# Exploring a nanobody against a DUF493 protein

Target sequence: MMSKGDELLDFPCDYMFKAVGPAAIDEQFQQRVIAAVRRVVDVPVDGVKLRESSGKAYLAVTVLVRLVNRDQLERIYAELRGLEGLKFLL

Starting nanobody: QVQLQESGGGLVQPGGSLRLSCIASGRTSSLATMGWFRQVPGKERTFVSGINFDDDSTYYVNSVKGRFTISRDRAKNTVYLQMNSLKPEDTAVYYCAALDPERYRAYWGQGTQVTVSS

In silico complex, binder last:
């Protein structure tokens, strides 16, 4: 057995994605993040948190979801990495 | 797998400075981004600063712009957060984070406490 943070994920599990992009009045980045995750898994209403930077330049979108296998994890990261406006992804 | 190890936290007076370090070890060659988040007890972690390894572009939450600077030492697999003009509202546990897009994984450090008080 290896002590590896990422290799200790036992599915199903709760997993937190964090995406940072432009803060927009029309919430376009937020909607794109939520839609990207929803293409793969259900996103409950209370699983989304938003934090704007002071001065409203950037928006951090946190999406907490339940993943049942590694394929879902990989597909979500692939969807998020392709998002228009993405500045930082975890 | 990647392990992240933060250091440099501590107790400092308002207006003081601290430099946080985050050393990445293990299979680090495909890391694409690293950054800092902070957390106050009972609240969620919030973004502080990040750096993209592709082009070294940097991002900051507005409350720290001009006071904090993120940088990296590519040779040491280390990312730094220079924190100047510290305020009591900067008090938090600071977490280093990194993304490996080839392994579809984000990694987090264990956190380092920063306390700013008189």
């Amino acid at each position: 057995m290896m002590s590896k943070g990422d290799e200790l994920l036992d599915f199903p599990c709760d997993y937190m994605f964090k995406a940072v992009g432009p803060a927009a009045i029309d919430e376009q980045f937020q909607q794109r993040v939520i839609a990207a995750v929803r293409r793969v898994v259900d996103v409950p209403v209370d699983g989304v948190k938003l934090r704007e930077s002071s001065g409203k330049a950037y928006l951090a979108v946190t999406v907490l979801v339940r993943l049942v296998n590694r394929d879902q994890l990989e597909r979500i990261y692939a969807e998020l990495r392709g998002l228009e406006g993405l500045k930082f992804l975890l | 797998q990647v392990q992240l190890q933060e250091s440099g936290g501590g107790l400092v007076q308002p207006g003081g400075s601290l430099r946080l370090s985050c050393i990445a070890s293990g299979r680090t060659s495909s890391l694409a981004t690293m950054g800092w988040f902070r957390q106050v007890p009972g609240k969620e972690r919030t973004f502080v600063s990040g750096i993209n390894f592709d082009d070294d572009s940097t991002y900051y939450v507005n409350s720290v712009k001009g006071r904090f600077t993120i940088s990296r030492d590519r040779a040491k697999n280390t990312v730094y957060l220079q924190m100047n003009s510290l305020k009591p509202e900067d008090t938090a546990v600071y977490y280093c984070a990194a993304l490996d897009p080839e392994r579809y994984r984000a990694y987090w450090g264990q956190g380092t406490q920063v306390t700013v008080s008189s």

The target was a DUF493 domain-containing protein from an unclassified Desulfuromonas. The site we'll look at spanned strands carrying Tyr15, Phe88, Leu89 and Leu90, a helical stretch from Arg70 to Arg81, and loop residues including Leu8 and Leu9.

Nothing here was measured: every structure and every change in binding came from computation. Each variant was compared with the best design up to that point, the current lead. Numbering runs sequentially along each chain, without an antibody scheme, and CDR1 to CDR3 are the nanobody's variable loops.

## Y104E and R105K

If tested, Y104E with R105K was expected to come out behind the starting design. These CDR3 mutations replaced an aromatic ring with an acid and exchanged one positive side chain for another. Neither design could be placed reliably on the target, so contacts offered no explanation.

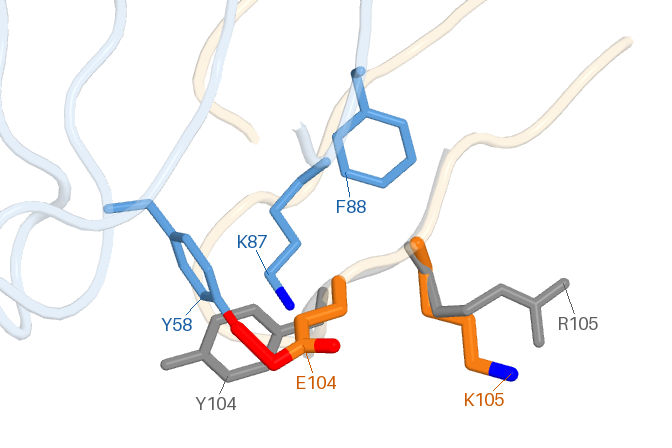
Y104E and R105K near target Tyr58, Lys87 and Phe88, with the old binder overlaid on the new pose, old side chains gray, new ones orange and target residues blue. In every panel, a dashed line is a polar contact in that particular model; the description keeps to bonds found in a majority of the models.

## A106F

With A106F, predicted binding went down. A small methyl group in CDR3 became a bulky aromatic ring, but the binder's placement remained uncertain and the cause unclear. The starting design stayed in front.

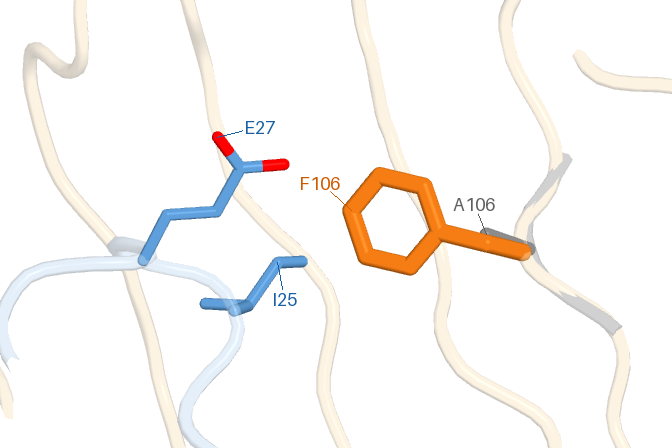
A106F with target Ile25 and Glu27, the old binder overlaid on the new pose.

## G35Q

The computed consequence of G35Q was weakened binding. It added a polar side chain to a CDR1 position that had none. Again there was no trustworthy complex to interpret, and the glycine stayed.

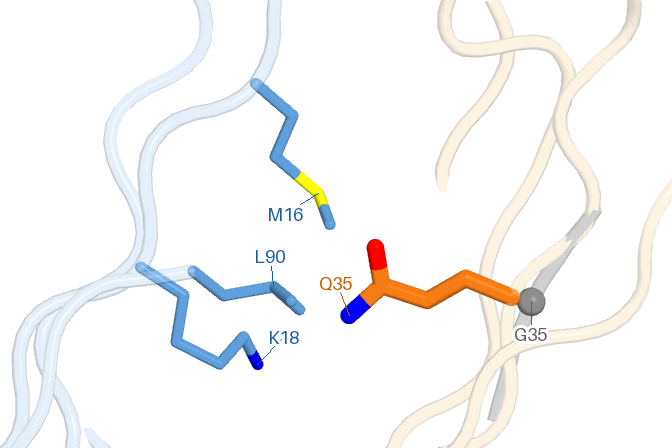
G35Q with target Met16, Lys18 and Leu90, the old binder overlaid on the new pose.

## R105Y

Assessed against the target, R105Y showed a gain in predicted affinity. Where the arginine version had no dependable placement, this one settled with Tyr105 of CDR3 against the target's Leu8 and Leu9. An aromatic ring plausibly suited those hydrophobic leucines better than a charged group did. This variant became the current lead.

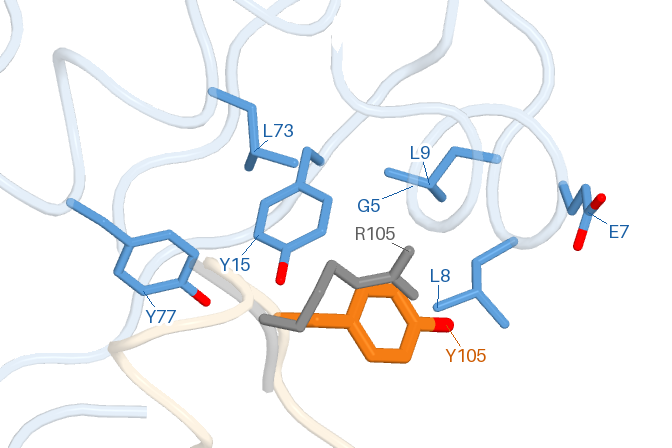
R105Y with target residues including Leu8, Leu9 and Tyr15.

## A106L

A106L was predicted to leave the nanobody far less able to bind. Its Ala106 had rested against target Leu90 while hydrogen bonding through its backbone to target Tyr15. With leucine, no convincing arrangement remained. Perhaps the branched side chain fitted poorly where the backbone needed to approach Tyr15.

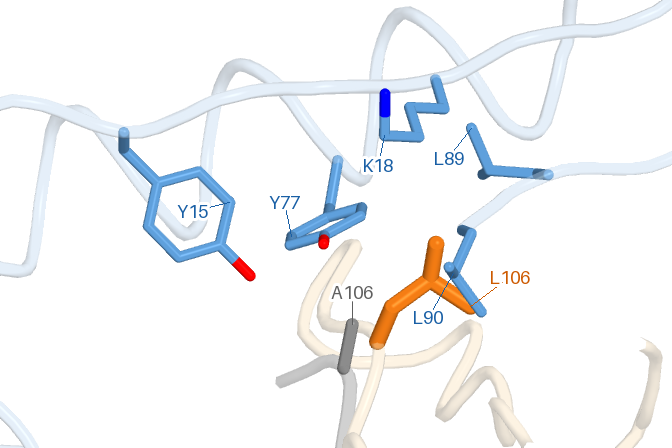
A106L overlaid on the earlier pose, with target Tyr15, Tyr77 and Leu90.

## G35R and Y104F

For G35R with Y104F, the model returned severely impaired binding. In the current lead, Gly35 grazed target Phe88, and Tyr104 lay against Glu74 and Tyr77 on the target's helix. The variant had no clear binding mode. Arginine may have crowded Phe88, or losing the tyrosine hydroxyl may have mattered, but the two effects could not be separated.

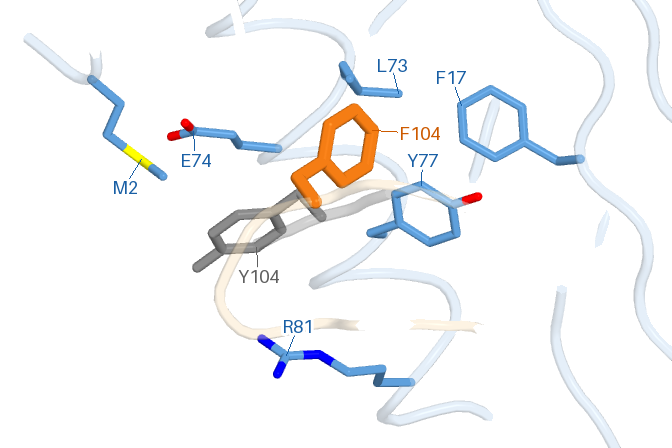
Y104F overlaid on the earlier pose, with target Leu73, Glu74, Tyr77 and Arg81.

## G50S and Y104R

Put to the test, G50S with Y104R was expected to fall far behind the current lead. The binder's Gly50, in CDR2, had also sat at the edge of target Phe88. Serine added bulk there, while arginine replaced the ring lying against target Glu74 and Tyr77. The complex became uncertain, and either mutation could have been responsible.

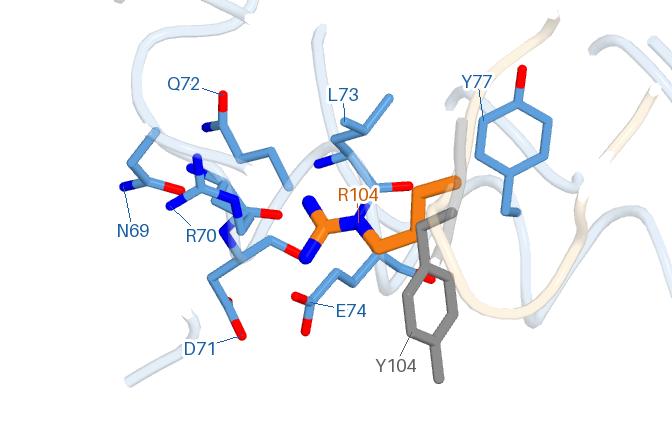
Y104R overlaid on the earlier pose, with target Arg70, Glu74 and Tyr77.

## L99D

What happened with L99D was that modelled binding dropped. Leu99 in CDR3 had nestled among the target's Tyr77, Leu89 and Leu90, whereas the aspartate variant could not be positioned with confidence. Burying a charge among such hydrophobic neighbors is costly, which was the likely reason.

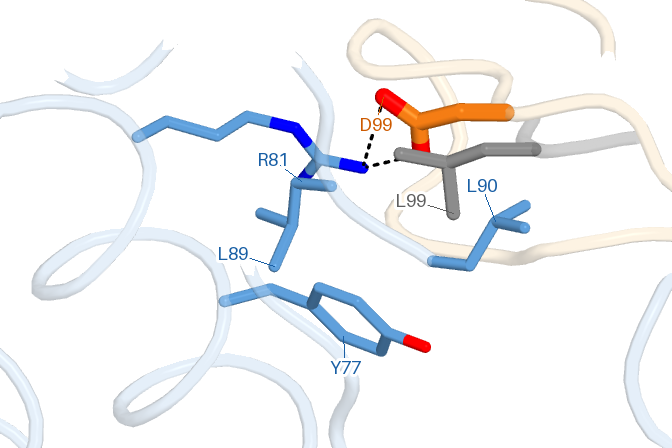
L99D with target Tyr77, Arg81, Leu89 and Leu90.

## Y107W

Y107W had the predicted consequence of weaker binding. Tyr107 in CDR3 had only brushed target Leu8. The larger tryptophan offered more hydrophobic surface, yet left the binder without a reliable placement. So faint a contact did little to explain the loss.

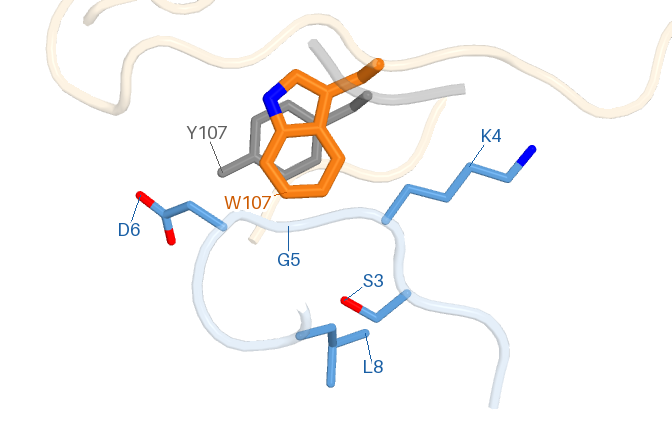
Y107W with target residues including Asp6 and Leu8.

## G50V

Evaluated against the target, G50V showed a large loss in computed affinity. Glycine's glancing contact with target Phe88 gave way to an unresolved complex. This time position 50 changed alone, suggesting that the glycine was valuable for the room it left for the target's ring, or for its backbone freedom.

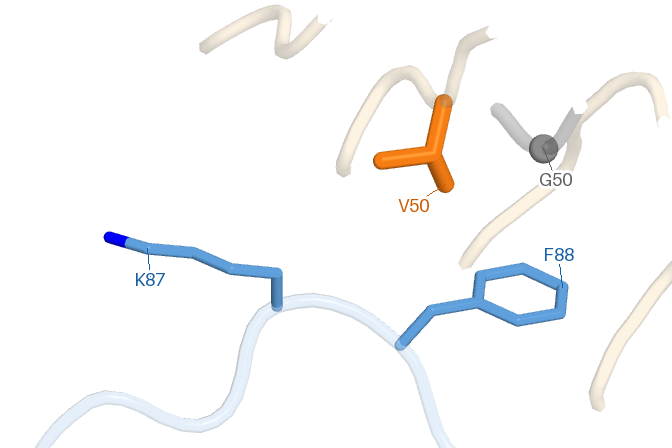
G50V with target Lys87 and Phe88.

## P101G and A106H

Together, P101G and A106H were predicted to leave the nanobody better able to bind. In CDR3, Pro101 had leaned on target Arg81, while the glycine made no lasting contact. His106 kept alanine's contact with target Leu90 and, in place of the backbone bond, made side-chain hydrogen bonds to target Tyr15 and Tyr77, also packing against Tyr15.

Nearby, the binder's Tyr104 gained a backbone hydrogen bond to Tyr15 and a contact with target Leu73, while its Leu99 lost touch with target Leu89. Histidine's ability to both pack and hydrogen bond may have distinguished it from phenylalanine and leucine, though a more flexible loop could also have helped. Neither mutation was tried alone, and both joined R105Y in the current lead.

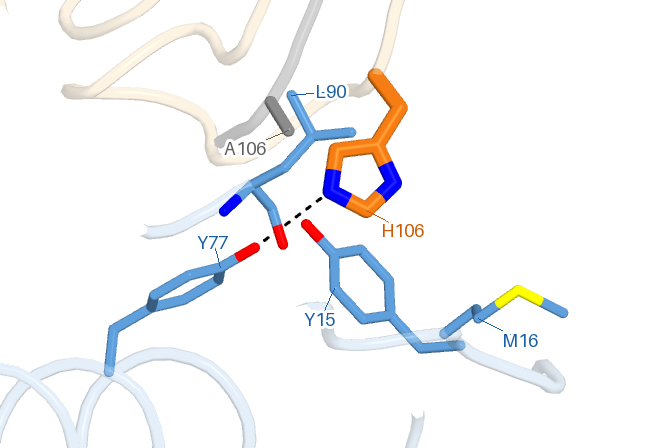
A106H with target Tyr15, Met16, Tyr77 and Leu90.

## Y104M and Y105S

The model's verdict on Y104M with Y105S was impaired binding. Met104 lay against the target's Glu74, Tyr77 and Arg81, but lacked the tyrosine's contact with Leu73 and its hydrogen bonds to Tyr15 and Arg81. Ser105 gave up target Leu8 and Leu9 and merely skimmed the surface. Gains elsewhere, including binder Phe37 against target Phe88, apparently did not make up for the two lost tyrosines.

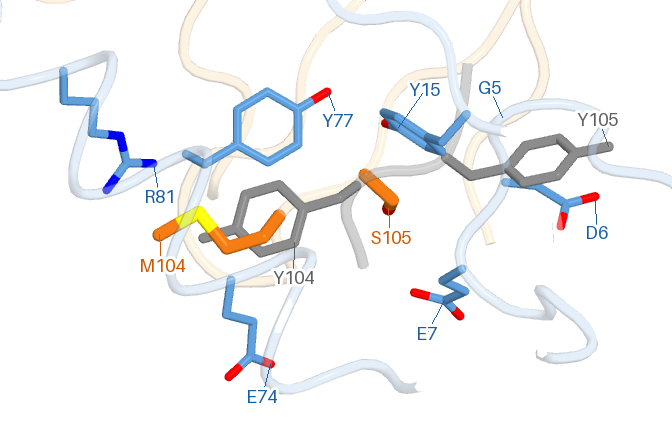
Y104M and Y105S with target Asp6, Tyr15, Glu74, Tyr77 and Arg81.

## Y105S

If tested on its own, Y105S was expected to trail the current lead. Serine met target Asp6 instead of the two leucines, and the neighboring Tyr104 lost its hold on target Tyr15 and Leu73. The binder's Phe37, Leu99 and Gly101 picked up contacts, but seemingly not enough to compensate. This supported the idea that position 105 benefited from a ring covering the leucine patch.

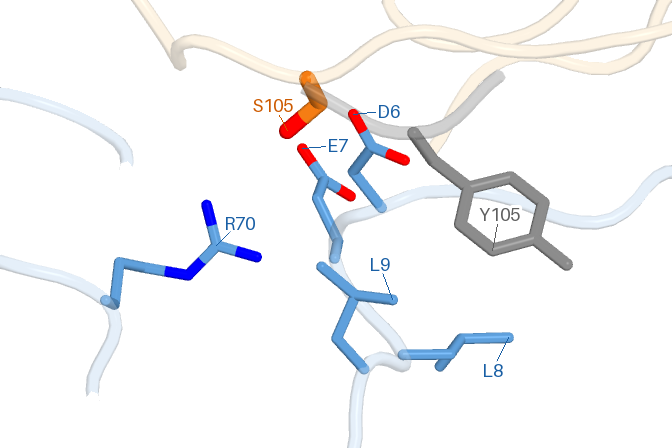
Y105S with target Asp6, Leu8 and Leu9.

## G50D

With G50D, predicted binding fell steeply. Aspartate brought both bulk and negative charge to the spot where glycine had just reached target Phe88, and no credible complex emerged. Since uncharged valine had also fared badly, charge was unlikely to be the whole explanation.

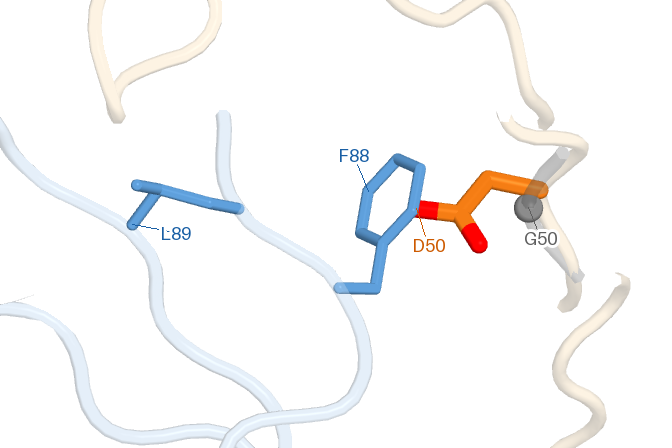
G50D overlaid on the earlier pose, with target Phe88 and Leu89.

## G50K and I51T

The modelled consequence of G50K with I51T was greatly weakened binding. Both original CDR2 residues had made marginal contact with target Phe88, and the variant had no settled position. The smaller, more polar threonine may have contributed, but a long lysine crowding that ring would fit the other results at position 50.

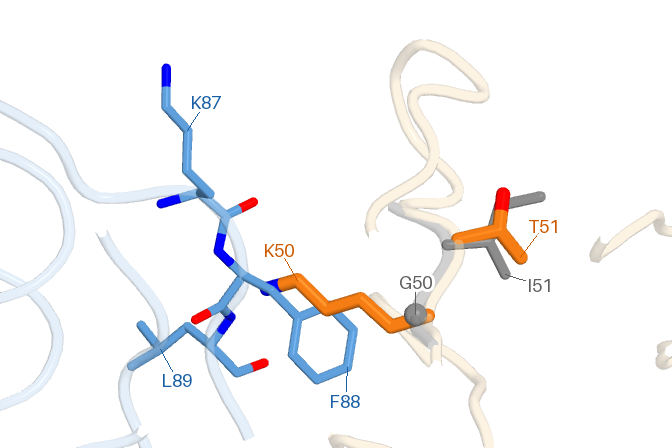
G50K and I51T overlaid on the earlier pose, with target Lys87, Phe88 and Leu89.

## Y104P

Set against the target, Y104P showed a large gain in predicted affinity. Tyrosine had contacted the target's Leu73, Glu74 and Tyr77 and hydrogen bonded to Tyr15 and Arg81. Proline kept only Tyr77 and added a backbone hydrogen bond to target Arg70. The binder's Arg103 also came against Arg70, despite their like charges, while its Leu99 regained target Leu89 and its His106 lost the bond to Tyr77.

That mixed exchange hardly accounted for so large an effect. One possibility is that proline, by restricting the backbone, held CDR3 in a shape suited to the helix. The mutation was kept.

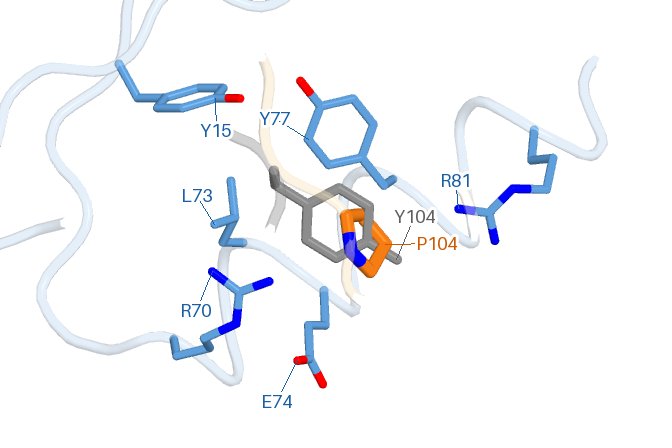
Y104P with target Tyr15, Arg70, Glu74, Tyr77 and Arg81.

## P101G, Y104P, R105Y and A106H together

The best design overall carried these four CDR3 mutations. It was predicted to bind far better than the starting nanobody, although its interface was modelled with only moderate confidence.

Final sequence: QVQLQESGGGLVQPGGSLRLSCIASGRTSSLATMGWFRQVPGKERTFVSGINFDDDSTYYVNSVKGRFTISRDRAKNTVYLQMNSLKPEDTAVYYCAALDGERPYHYWGQGTQVTVSS

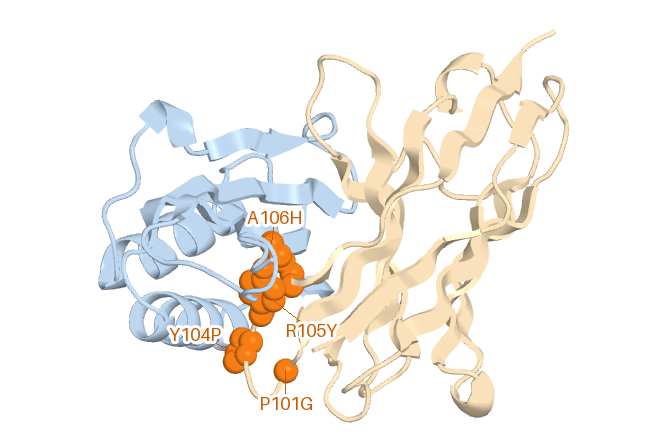
The whole final complex, with the target pale blue, the binder pale orange and the side chains changed from the start as orange spheres.

So what does this target want from a binder? The predictions favored a CDR3 that bridged its loop, helix and strands. In the final model, hydrophobic Leu99 covered target Tyr77, Leu89 and Leu90, rigid Pro104 met the helix, and aromatic Tyr105 lay against target Leu9 and Tyr15. His106, which arrived together with Gly101, supplied a hydrogen-bonding ring beside Tyr15, and Arg103 formed a salt bridge with target Glu74. The nanobody's framework residues Phe37, Phe47 and Trp108 added aromatic packing around target Phe88 and Leu90, though they were never varied.

The predictions also favored leaving space beside target Phe88, since every variant that replaced the binder's Gly50 fared far worse, and both that replaced Gly35 lost ground. They argued against an acid at 99, serine at 105, leucine or phenylalanine at 106, and tryptophan at 107. The preferred binder offered hydrophobic side chains to the target's leucines, a hydrogen-bonding partner to Tyr15, and room for Phe88.